# Varying a nanobody against a helix-turn-helix regulator

Our target was a helix-turn-helix transcriptional regulator from Bacillota: MNTKIKEIKMYLKRLRDLREDMDLKQSEIAKILNIQQTVYSRYERGFQNIPLEHLIKLANMYNVSLDYIFGRTNNKKINQ

Our starting nanobody, numbered sequentially along its chain, was: EVKLVESGGGLVQPGGSLRLSCAASGRIDSIYIMGWYRQTPGKQRDLVAGITRDGSLFYGDSVKGRFTISRDNTKNTVYLQMNSLKPEDTAVYYCAARLAESPDEPPRVYWGQGTQVTVSS

This is the structural model for those sequences.
Amino acid sequence: MNTKIKEIKMYLKRLRDLREDMDLKQSEIAKILNIQQTVYSRYERGFQNIPLEHLIKLANMYNVSLDYIFGRTNNKKINQ
Amino acid sequence: EVKLVESGGGLVQPGGSLRLSCAASGRIDSIYIMGWYRQTPGKQRDLVAGITRDGSLFYGDSVKGRFTISRDNTKNTVYLQMNSLKPEDTAVYYCAARLAESPDEPPRVYWGQGTQVTVSS
Repeated sequence: MNTKIKEIKMYLKRLRDLREDMDLKQSEIAKILNIQQTVYSRYERGFQNIPLEHLIKLANMYNVSLDYIFGRTNNKKINQ
Repeated sequence: EVKLVESGGGLVQPGGSLRLSCAASGRIDSIYIMGWYRQTPGKQRDLVAGITRDGSLFYGDSVKGRFTISRDNTKNTVYLQMNSLKPEDTAVYYCAARLAESPDEPPRVYWGQGTQVTVSS
């Protein structure tokens, strides 16, 4: 139970950290996804689930693997 | 590192058009987002337009429908076509590139030196 909550919070933290490292506002990410800023804010705070389509787009934009976002690795690279 | 060189600014009458260019050089394979921001004295830089590595375009609310961002990958150049210009578009326009060169390095934002756009009679 506690482990499942920690894993969910891990990927939200990684999404926030990736955005902040690039000096991007939540409003800028929302425009990239073609959604309202308040919707993206709810994604990062865990009050609304991020759709898979948006998650894949962010992973491609940040050039990181989904395994990195979900905390299965600390390696950002997409190994193909 | 990445070097950004802007061009195309100037003075134009209301309703006119300008095209800005931002040529990138250096380690450009690492660029994830290129875009344009603008700044008036005493205010923070506002998003104008951006283009992601996968080709998605995004715009600030005040310019949507009037400005168009595009990219020429063969010249590593991003363009901002500005149509129907208004006096409130008067600002210094900055090119920005967001990148990470390797997974071991922190992501970086590089800025151009800015180009003045003035819209007045």

Every structure and outcome here was computed rather than measured.

## 1. Ser56→Gln + Val109→Arg

The starting nanobody served as our first reference. Its Ser56, in CDR2, hydrogen-bonded to target Lys57, while Val109, in CDR3, grazed target Met22 and Asp23. Computed binding went down. No reliable pose emerged, and we could not single out either mutation.

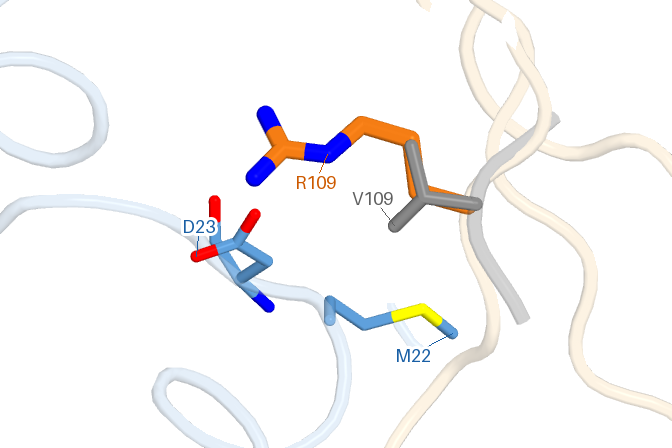
Val109→Arg overlaid on the reference pose, with the old side chain gray, the new one orange, and target Met22 and Asp23 blue. These views use one predicted model apiece and draw its polar contacts as dashes; the discussion ignores those that don't recur across predictions.

## 2. Thr52→Ile + Arg53→Ser

In CDR2, Thr52 rested against target Ile32, and Arg53 had no consistent partner. The pair lowered computed binding and left the pose uncertain. Isoleucine might have crowded the threonine's site, though it was never tested alone.

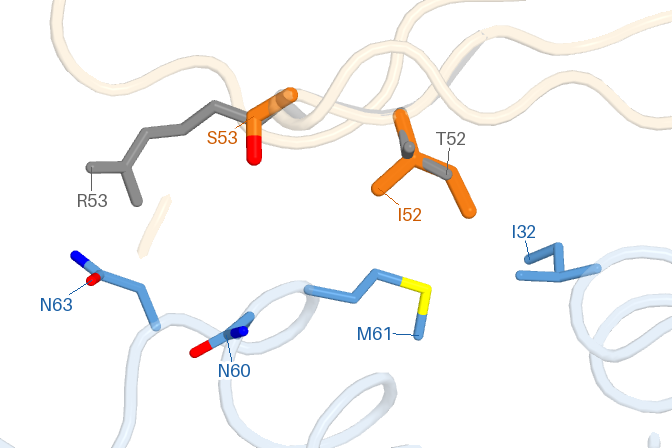
Thr52→Ile + Arg53→Ser overlaid on the reference pose, near target Ile32, Asn60, Met61 and Asn63.

## 3. Asp54→Trp + Arg98→Ile + Pro107→His

Asp54, in CDR2, formed a salt bridge with target Lys57. In CDR3, Arg98 hydrogen-bonded to the target backbone at Met22 and Asp23 and lay against Met22 and Leu24, while Pro107 touched target Asp21 and Met22.

Computed binding fell, with no dependable pose. Removing both a salt bridge and arginine's hydrogen bonds was a plausible cause.

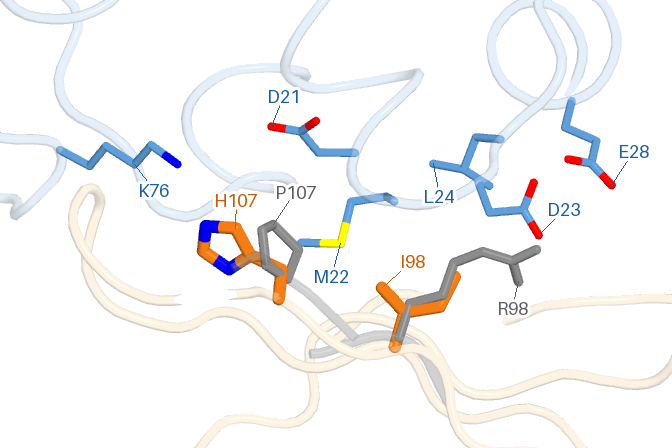
Arg98→Ile + Pro107→His overlaid on the reference pose, near target Asp21, Met22, Asp23 and Leu24.

## 4. Arg53→Gln + Arg98→Ala

Of these two arginines, only Arg98 held the target steadily, along Met22 to Leu24. Computed binding went down, and the nanobody's placement became unclear. Suspicion fell on position 98, since alanine's side chain cannot donate hydrogen bonds, but the pairing prevented a firm conclusion.

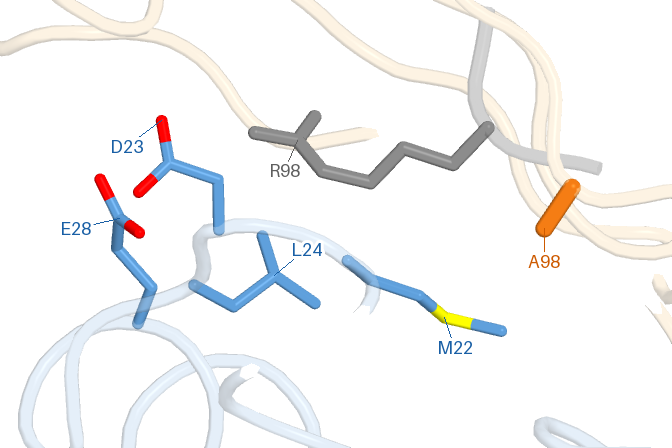
Arg98→Ala beside target Met22, Asp23, Leu24 and Glu28.

## 5. Tyr32→Asn + Ile33→Trp + Asp54→Gly

Now to CDR1. Tyr32 leaned on target Met22 and Asn63, hydrogen-bonding to the latter, and Ile33 met target Leu24 and Met61. Asp54 supplied CDR2's salt bridge to target Lys57. This design lost computed binding and gave no trustworthy pose. Any of the three mutations could have contributed.

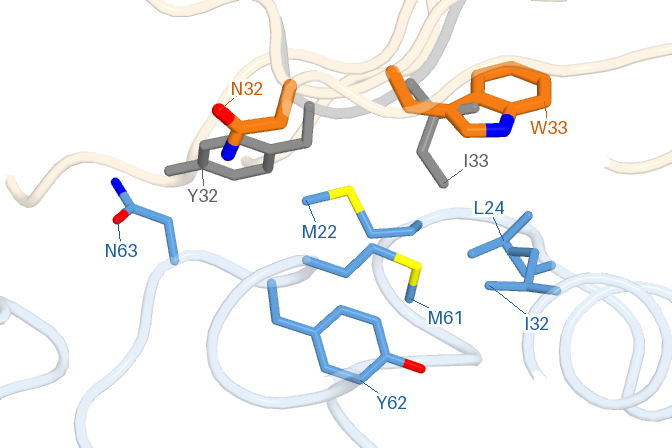
Tyr32→Asn + Ile33→Trp overlaid on the reference pose, near target Met22, Leu24, Met61 and Asn63.

## 6. Tyr32→Asn

What about replacing only the tyrosine that touched target Met22 and Asn63? Computed binding dropped, and the pose was again unresolved. In this starting background, the smaller asparagine apparently could not make up for the ring's contacts.

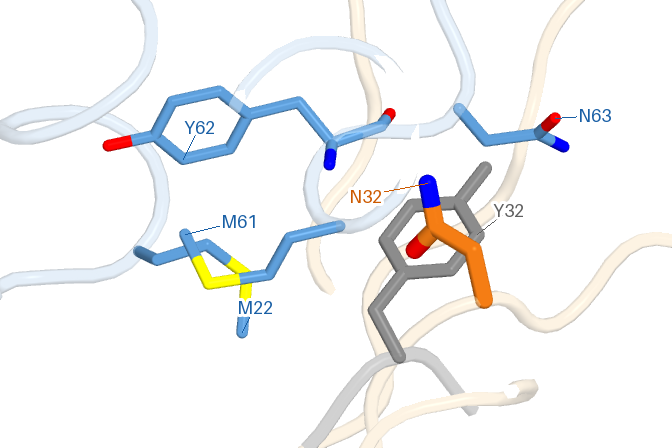
Tyr32→Asn beside target Met22, Met61, Tyr62 and Asn63.

## 7. Ser56→Glu + Arg98→Trp

Both original residues made hydrogen bonds, Ser56 to target Lys57 and Arg98 to the target backbone. The result was lower computed binding, without a reliable pose. Glutamate might suit a neighboring lysine, but tryptophan probably could not reproduce arginine's reach and multiple hydrogen-bond donors.

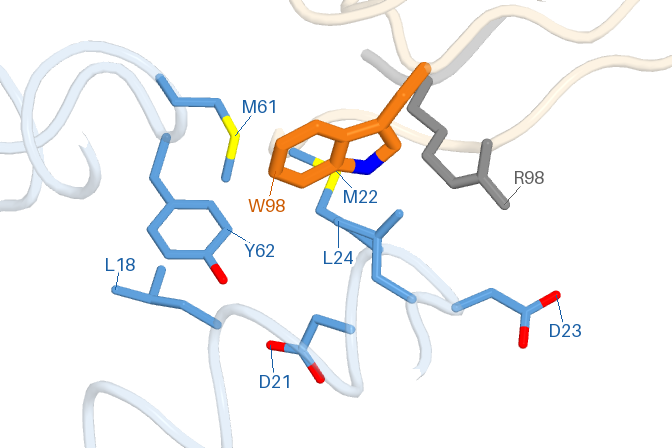
Arg98→Trp overlaid on the reference pose, near target Met22, Asp23, Leu24 and Met61.

## 8. Arg53→Lys

This mutation kept the positive charge at a CDR2 position with no stable target contact. Computed binding went up, making this design the reference. Lys53 found no steady partner either, although Glu101, over in CDR3, now met target Lys76. The local contacts did not explain the gain.

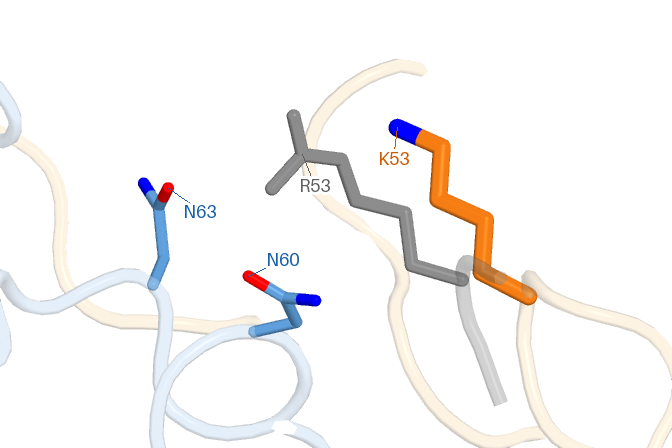
Arg53→Lys near target Asn60 and Asn63.

## 9. Ser56→Thr + Glu101→Phe

Ser56 hydrogen-bonded to target Lys57, while Glu101 lay against target Lys76 in a salt bridge. Computed binding rose, and both mutations were carried forward.

Thr56 kept the hydrogen bond and added packing against target Ile32 and Lys57, plausibly through its extra methyl group. Phe101 gave up the salt bridge but still touched target Lys76, whose long hydrocarbon stem can support a ring. Either mutation could have helped.

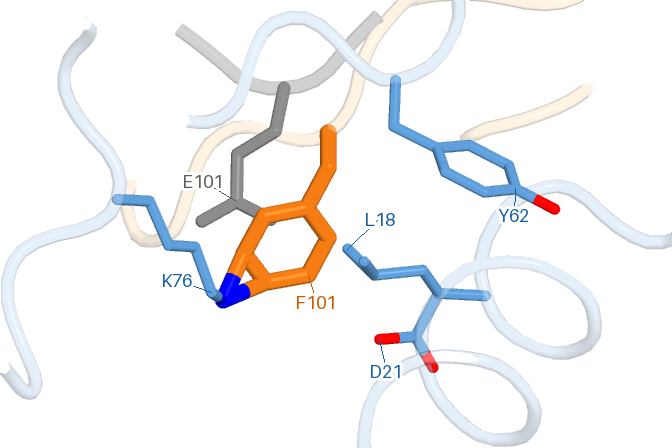
Glu101→Phe among target Leu18, Asp21, Tyr62 and Lys76.

## 10. Ile33→Trp + Arg98→Met + Val109→Met

In this reference, Ile33 nestled against target Met22, Leu24 and Met61, Arg98 held the target backbone, and Val109 touched target Asp23. Computed binding fell sharply, with no convincing pose. Added bulk at 33 and missing hydrogen bonds at 98 were both reasonable suspects.

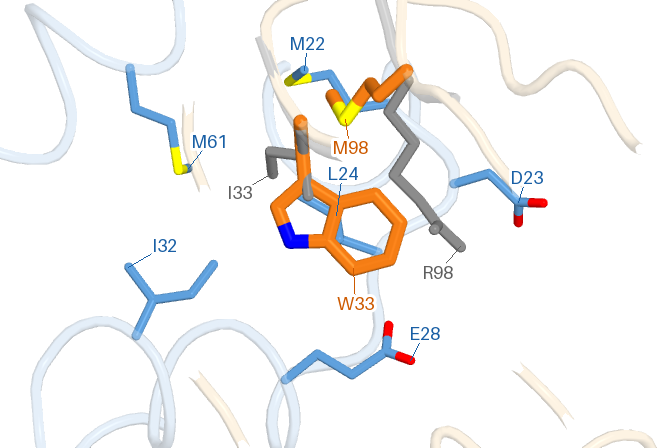
Ile33→Trp + Arg98→Met overlaid on the reference pose, near target Met22, Asp23, Leu24 and Met61.

## 11. Ile33→Trp

Here only the isoleucine facing target Met22, Leu24 and Met61 changed. That alone sent computed binding far down and left the pose undetermined. Tryptophan was hydrophobic, like the patch it faced, so its size and shape were the likelier problem.

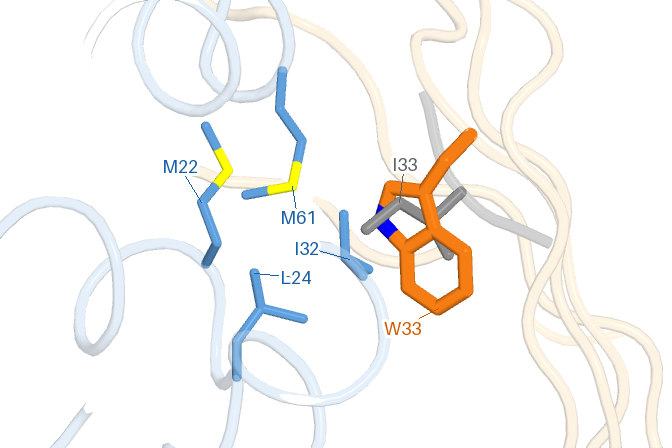
Ile33→Trp beside target Met22, Leu24, Ile32 and Met61.

## 12. Asp29→Ser + Tyr32→Asn + Phe101→Tyr

Asp29, in CDR1, had no regular partner. Tyr32 now rested on target Met61 and Asn63, and Phe101 on target Lys76. Computed binding increased, and all three mutations entered the reference.

Ser29 stayed unengaged, but Asn32 hydrogen-bonded to the backbone of target Met61. Tyr101 remained on target Lys76 and bonded through its own backbone to target Asn63, while binder Ala100 gained contact with target Tyr62. Recall that Tyr32→Asn alone had hurt in design 6. Its effect may have depended on the background, or its companions may have outweighed a cost.

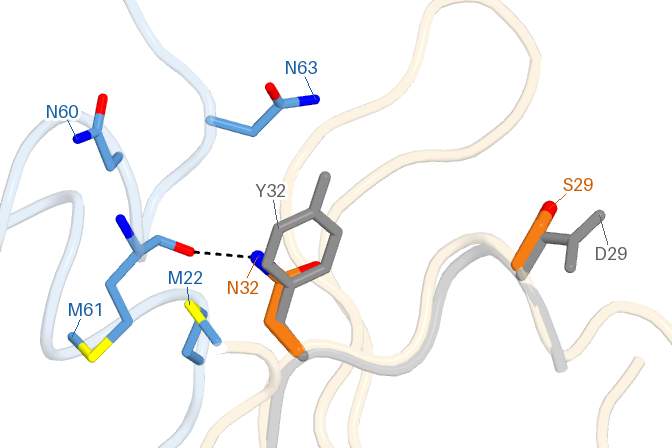
Asp29→Ser + Tyr32→Asn with target Met22, Asn60, Met61 and Asn63.

## 13. Tyr59→Arg + Leu99→Thr

Tyr59, in CDR2, only brushed target Lys31, as Leu99, in CDR3, did target Met22. Computed binding declined. The replacements remained just as peripheral, and binder Tyr101 even gained contacts with target Leu18 and Asp21, so the interface offered no clear explanation.

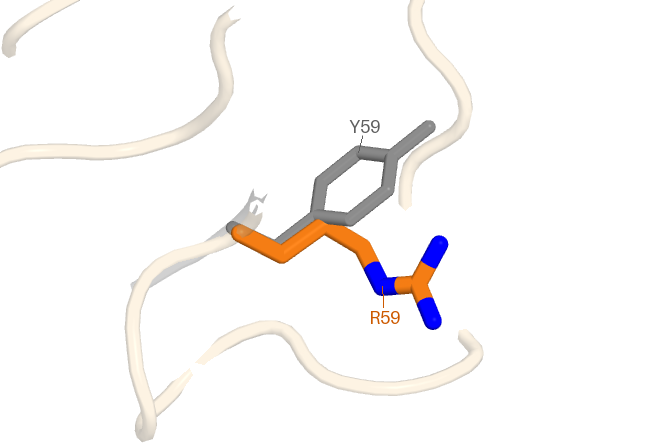
Tyr59→Arg, with no target residue close enough to be drawn.

## 14. Ile28→Thr + Asn32→Gly + Lys53→Arg

Neither Ile28, in CDR1, nor Lys53 had a lasting contact, whereas Asn32 bonded to the backbone of target Met61. Computed binding stayed about level, and the reference stood.

Gly32 and Arg53 merely skimmed the target, and Thr28 remained free. Binder Tyr101 gained a backbone-to-backbone hydrogen bond with target Tyr62, while Arg98 lost its packing against target Met22. Gains and losses may have cancelled.

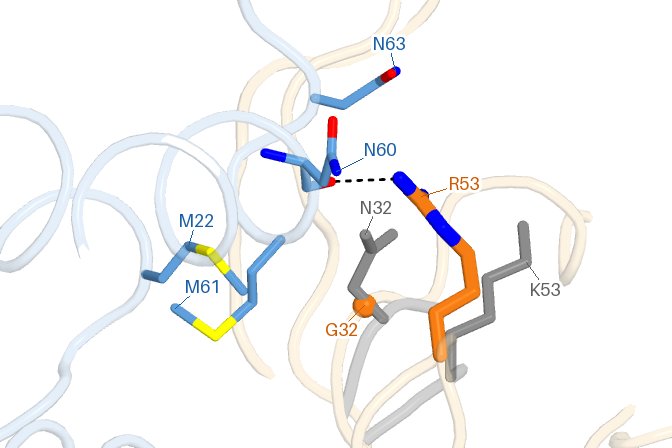
Asn32→Gly + Lys53→Arg near target Met22, Asn60, Met61 and Asn63.

## 15. Lys53→Arg + Leu99→Tyr

Lys53 still lacked a steady partner, and Leu99 scarcely reached target Met22. Computed binding went up, giving us a new reference.

Arg53 now lay against target Asn63, while Tyr99 grazed target Asp21 and Met22. Because the opposite swap at 53 had helped in design 8, any advantage of arginine probably depended on its surroundings. Tyr99 might also have helped shape CDR3.

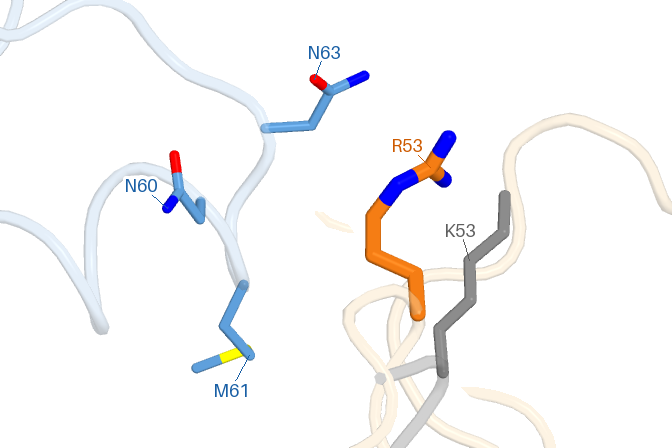
Lys53→Arg beside target Asn60, Met61 and Asn63.

## 16. Asn32→Val + Arg98→Lys

Asn32 now touched target Met22 and bonded to the target backbone at Met61 and Tyr62. Arg98 bonded to it at Met22 and Asp23. Together, the replacements brought computed binding down.

Val32 kept only the packing. Lys98 retained its packing and the bond to target Asp23, and added a salt bridge to target Glu28, but lost the bond to Met22. Binder Ile33 and Arg53 also lost contacts. The new charge pair apparently could not compensate.

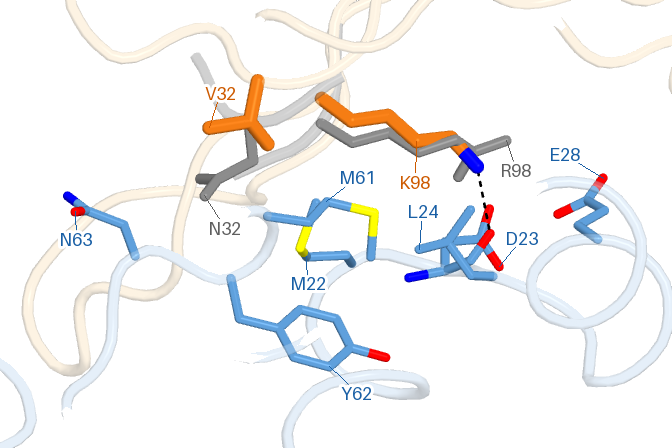
Asn32→Val + Arg98→Lys among target Met22, Asp23, Glu28, Met61 and Tyr62.

## 17. Ile33→Tyr

Once more, consider the isoleucine seated against target Met22, Leu24 and Met61. With tyrosine there, computed binding dropped steeply, and no credible pose remained. As with tryptophan, the site seemed too tight for a large, rigid ring.

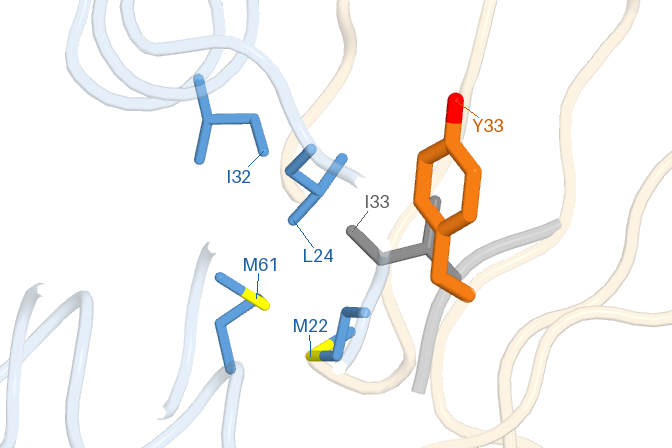
Ile33→Tyr overlaid on the reference pose, near target Met22, Leu24, Ile32 and Met61.

## 18. Tyr99→Arg + Tyr101→Trp

Tyr99 lightly touched target Asp21 and Met22. Tyr101 rested on target Lys76 and Lys77, hydrogen-bonding to their backbones and that of Asn63. Computed binding was essentially unchanged, so neither mutation was kept.

Arg99 stayed marginal, while Trp101 covered both lysines with fewer hydrogen bonds, and contacts shifted elsewhere. Aromatic packing may therefore have mattered more at 101 than the particular ring.

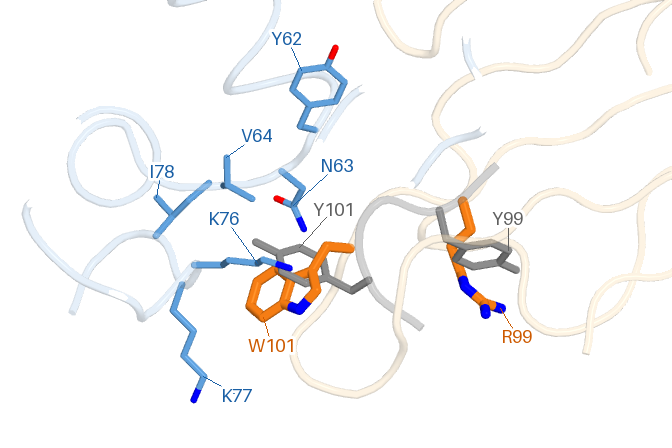
Tyr99→Arg + Tyr101→Trp with target Tyr62, Asn63, Lys76 and Lys77.

## 19. Arg108→Tyr

Arg108, in CDR3, held target Asp21 through both a salt bridge and a backbone-to-backbone hydrogen bond, but also sat near the like charge of target Lys76. Computed binding went down a long way.

Tyr108 hardly reached that aspartate, and binder Asn32, Arg53 and Pro106 each lost an interaction. The arginine had probably anchored the loop, outweighing any repulsion.

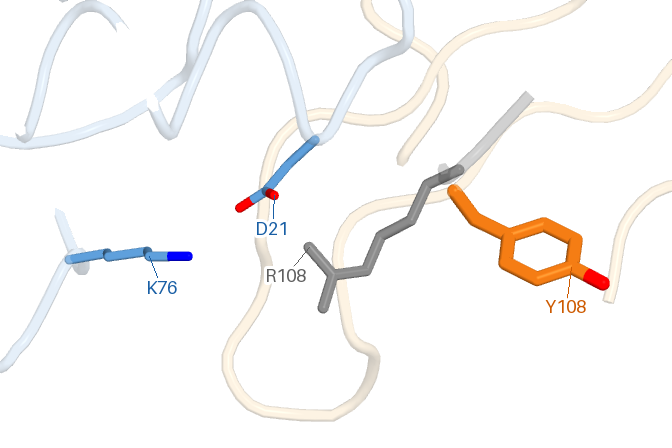
Arg108→Tyr beside target Asp21 and Lys76.

## What this target wants from a binder

The best overall was design 15, with computed binding far above the start. It carried Asp29→Ser + Tyr32→Asn + Ser56→Thr + Leu99→Tyr + Glu101→Tyr, with position 53 back at arginine.

Its sequence was: EVKLVESGGGLVQPGGSLRLSCAASGRISSINIMGWYRQTPGKQRDLVAGITRDGTLFYGDSVKGRFTISRDNTKNTVYLQMNSLKPEDTAVYYCAARYAYSPDEPPRVYWGQGTQVTVSS

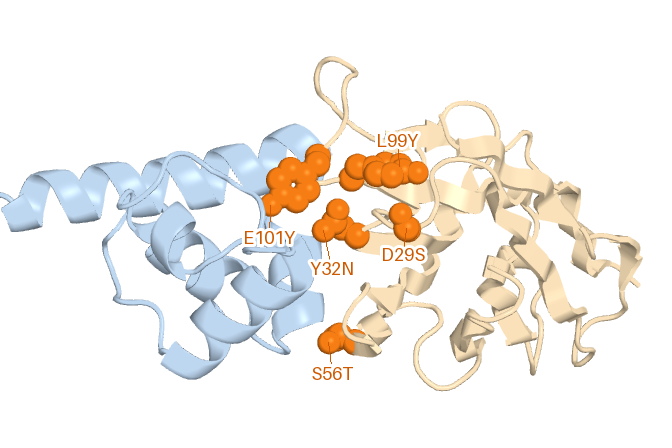
The final complex, with the target pale blue, the binder pale orange, and side chains that differ from the start as orange spheres.

So what did the predictions favor? At the center, they favored a compact hydrophobic isoleucine at 33 against target Met22, Leu24 and Met61. They favored arginine at 108 for target Asp21 and, judging only from combined mutations, arginine at 98 for the target backbone at Met22 and Asp23.

Around that core, the best combination included an aromatic ring at 101 over target Lys76 and Lys77, threonine at 56 and aspartate at 54 for target Lys57, and a context-dependent asparagine at 32 for the backbone of target Met61 and Tyr62. Binder Tyr37, Leu47, Phe58 and Asp61 covered target Glu28, Lys31 and Ile32, but were never varied.

Above all, the predictions argued against large rings at 33, against trading away the salt bridge at 108, and, more tentatively, against replacing Arg98, even with another positive charge.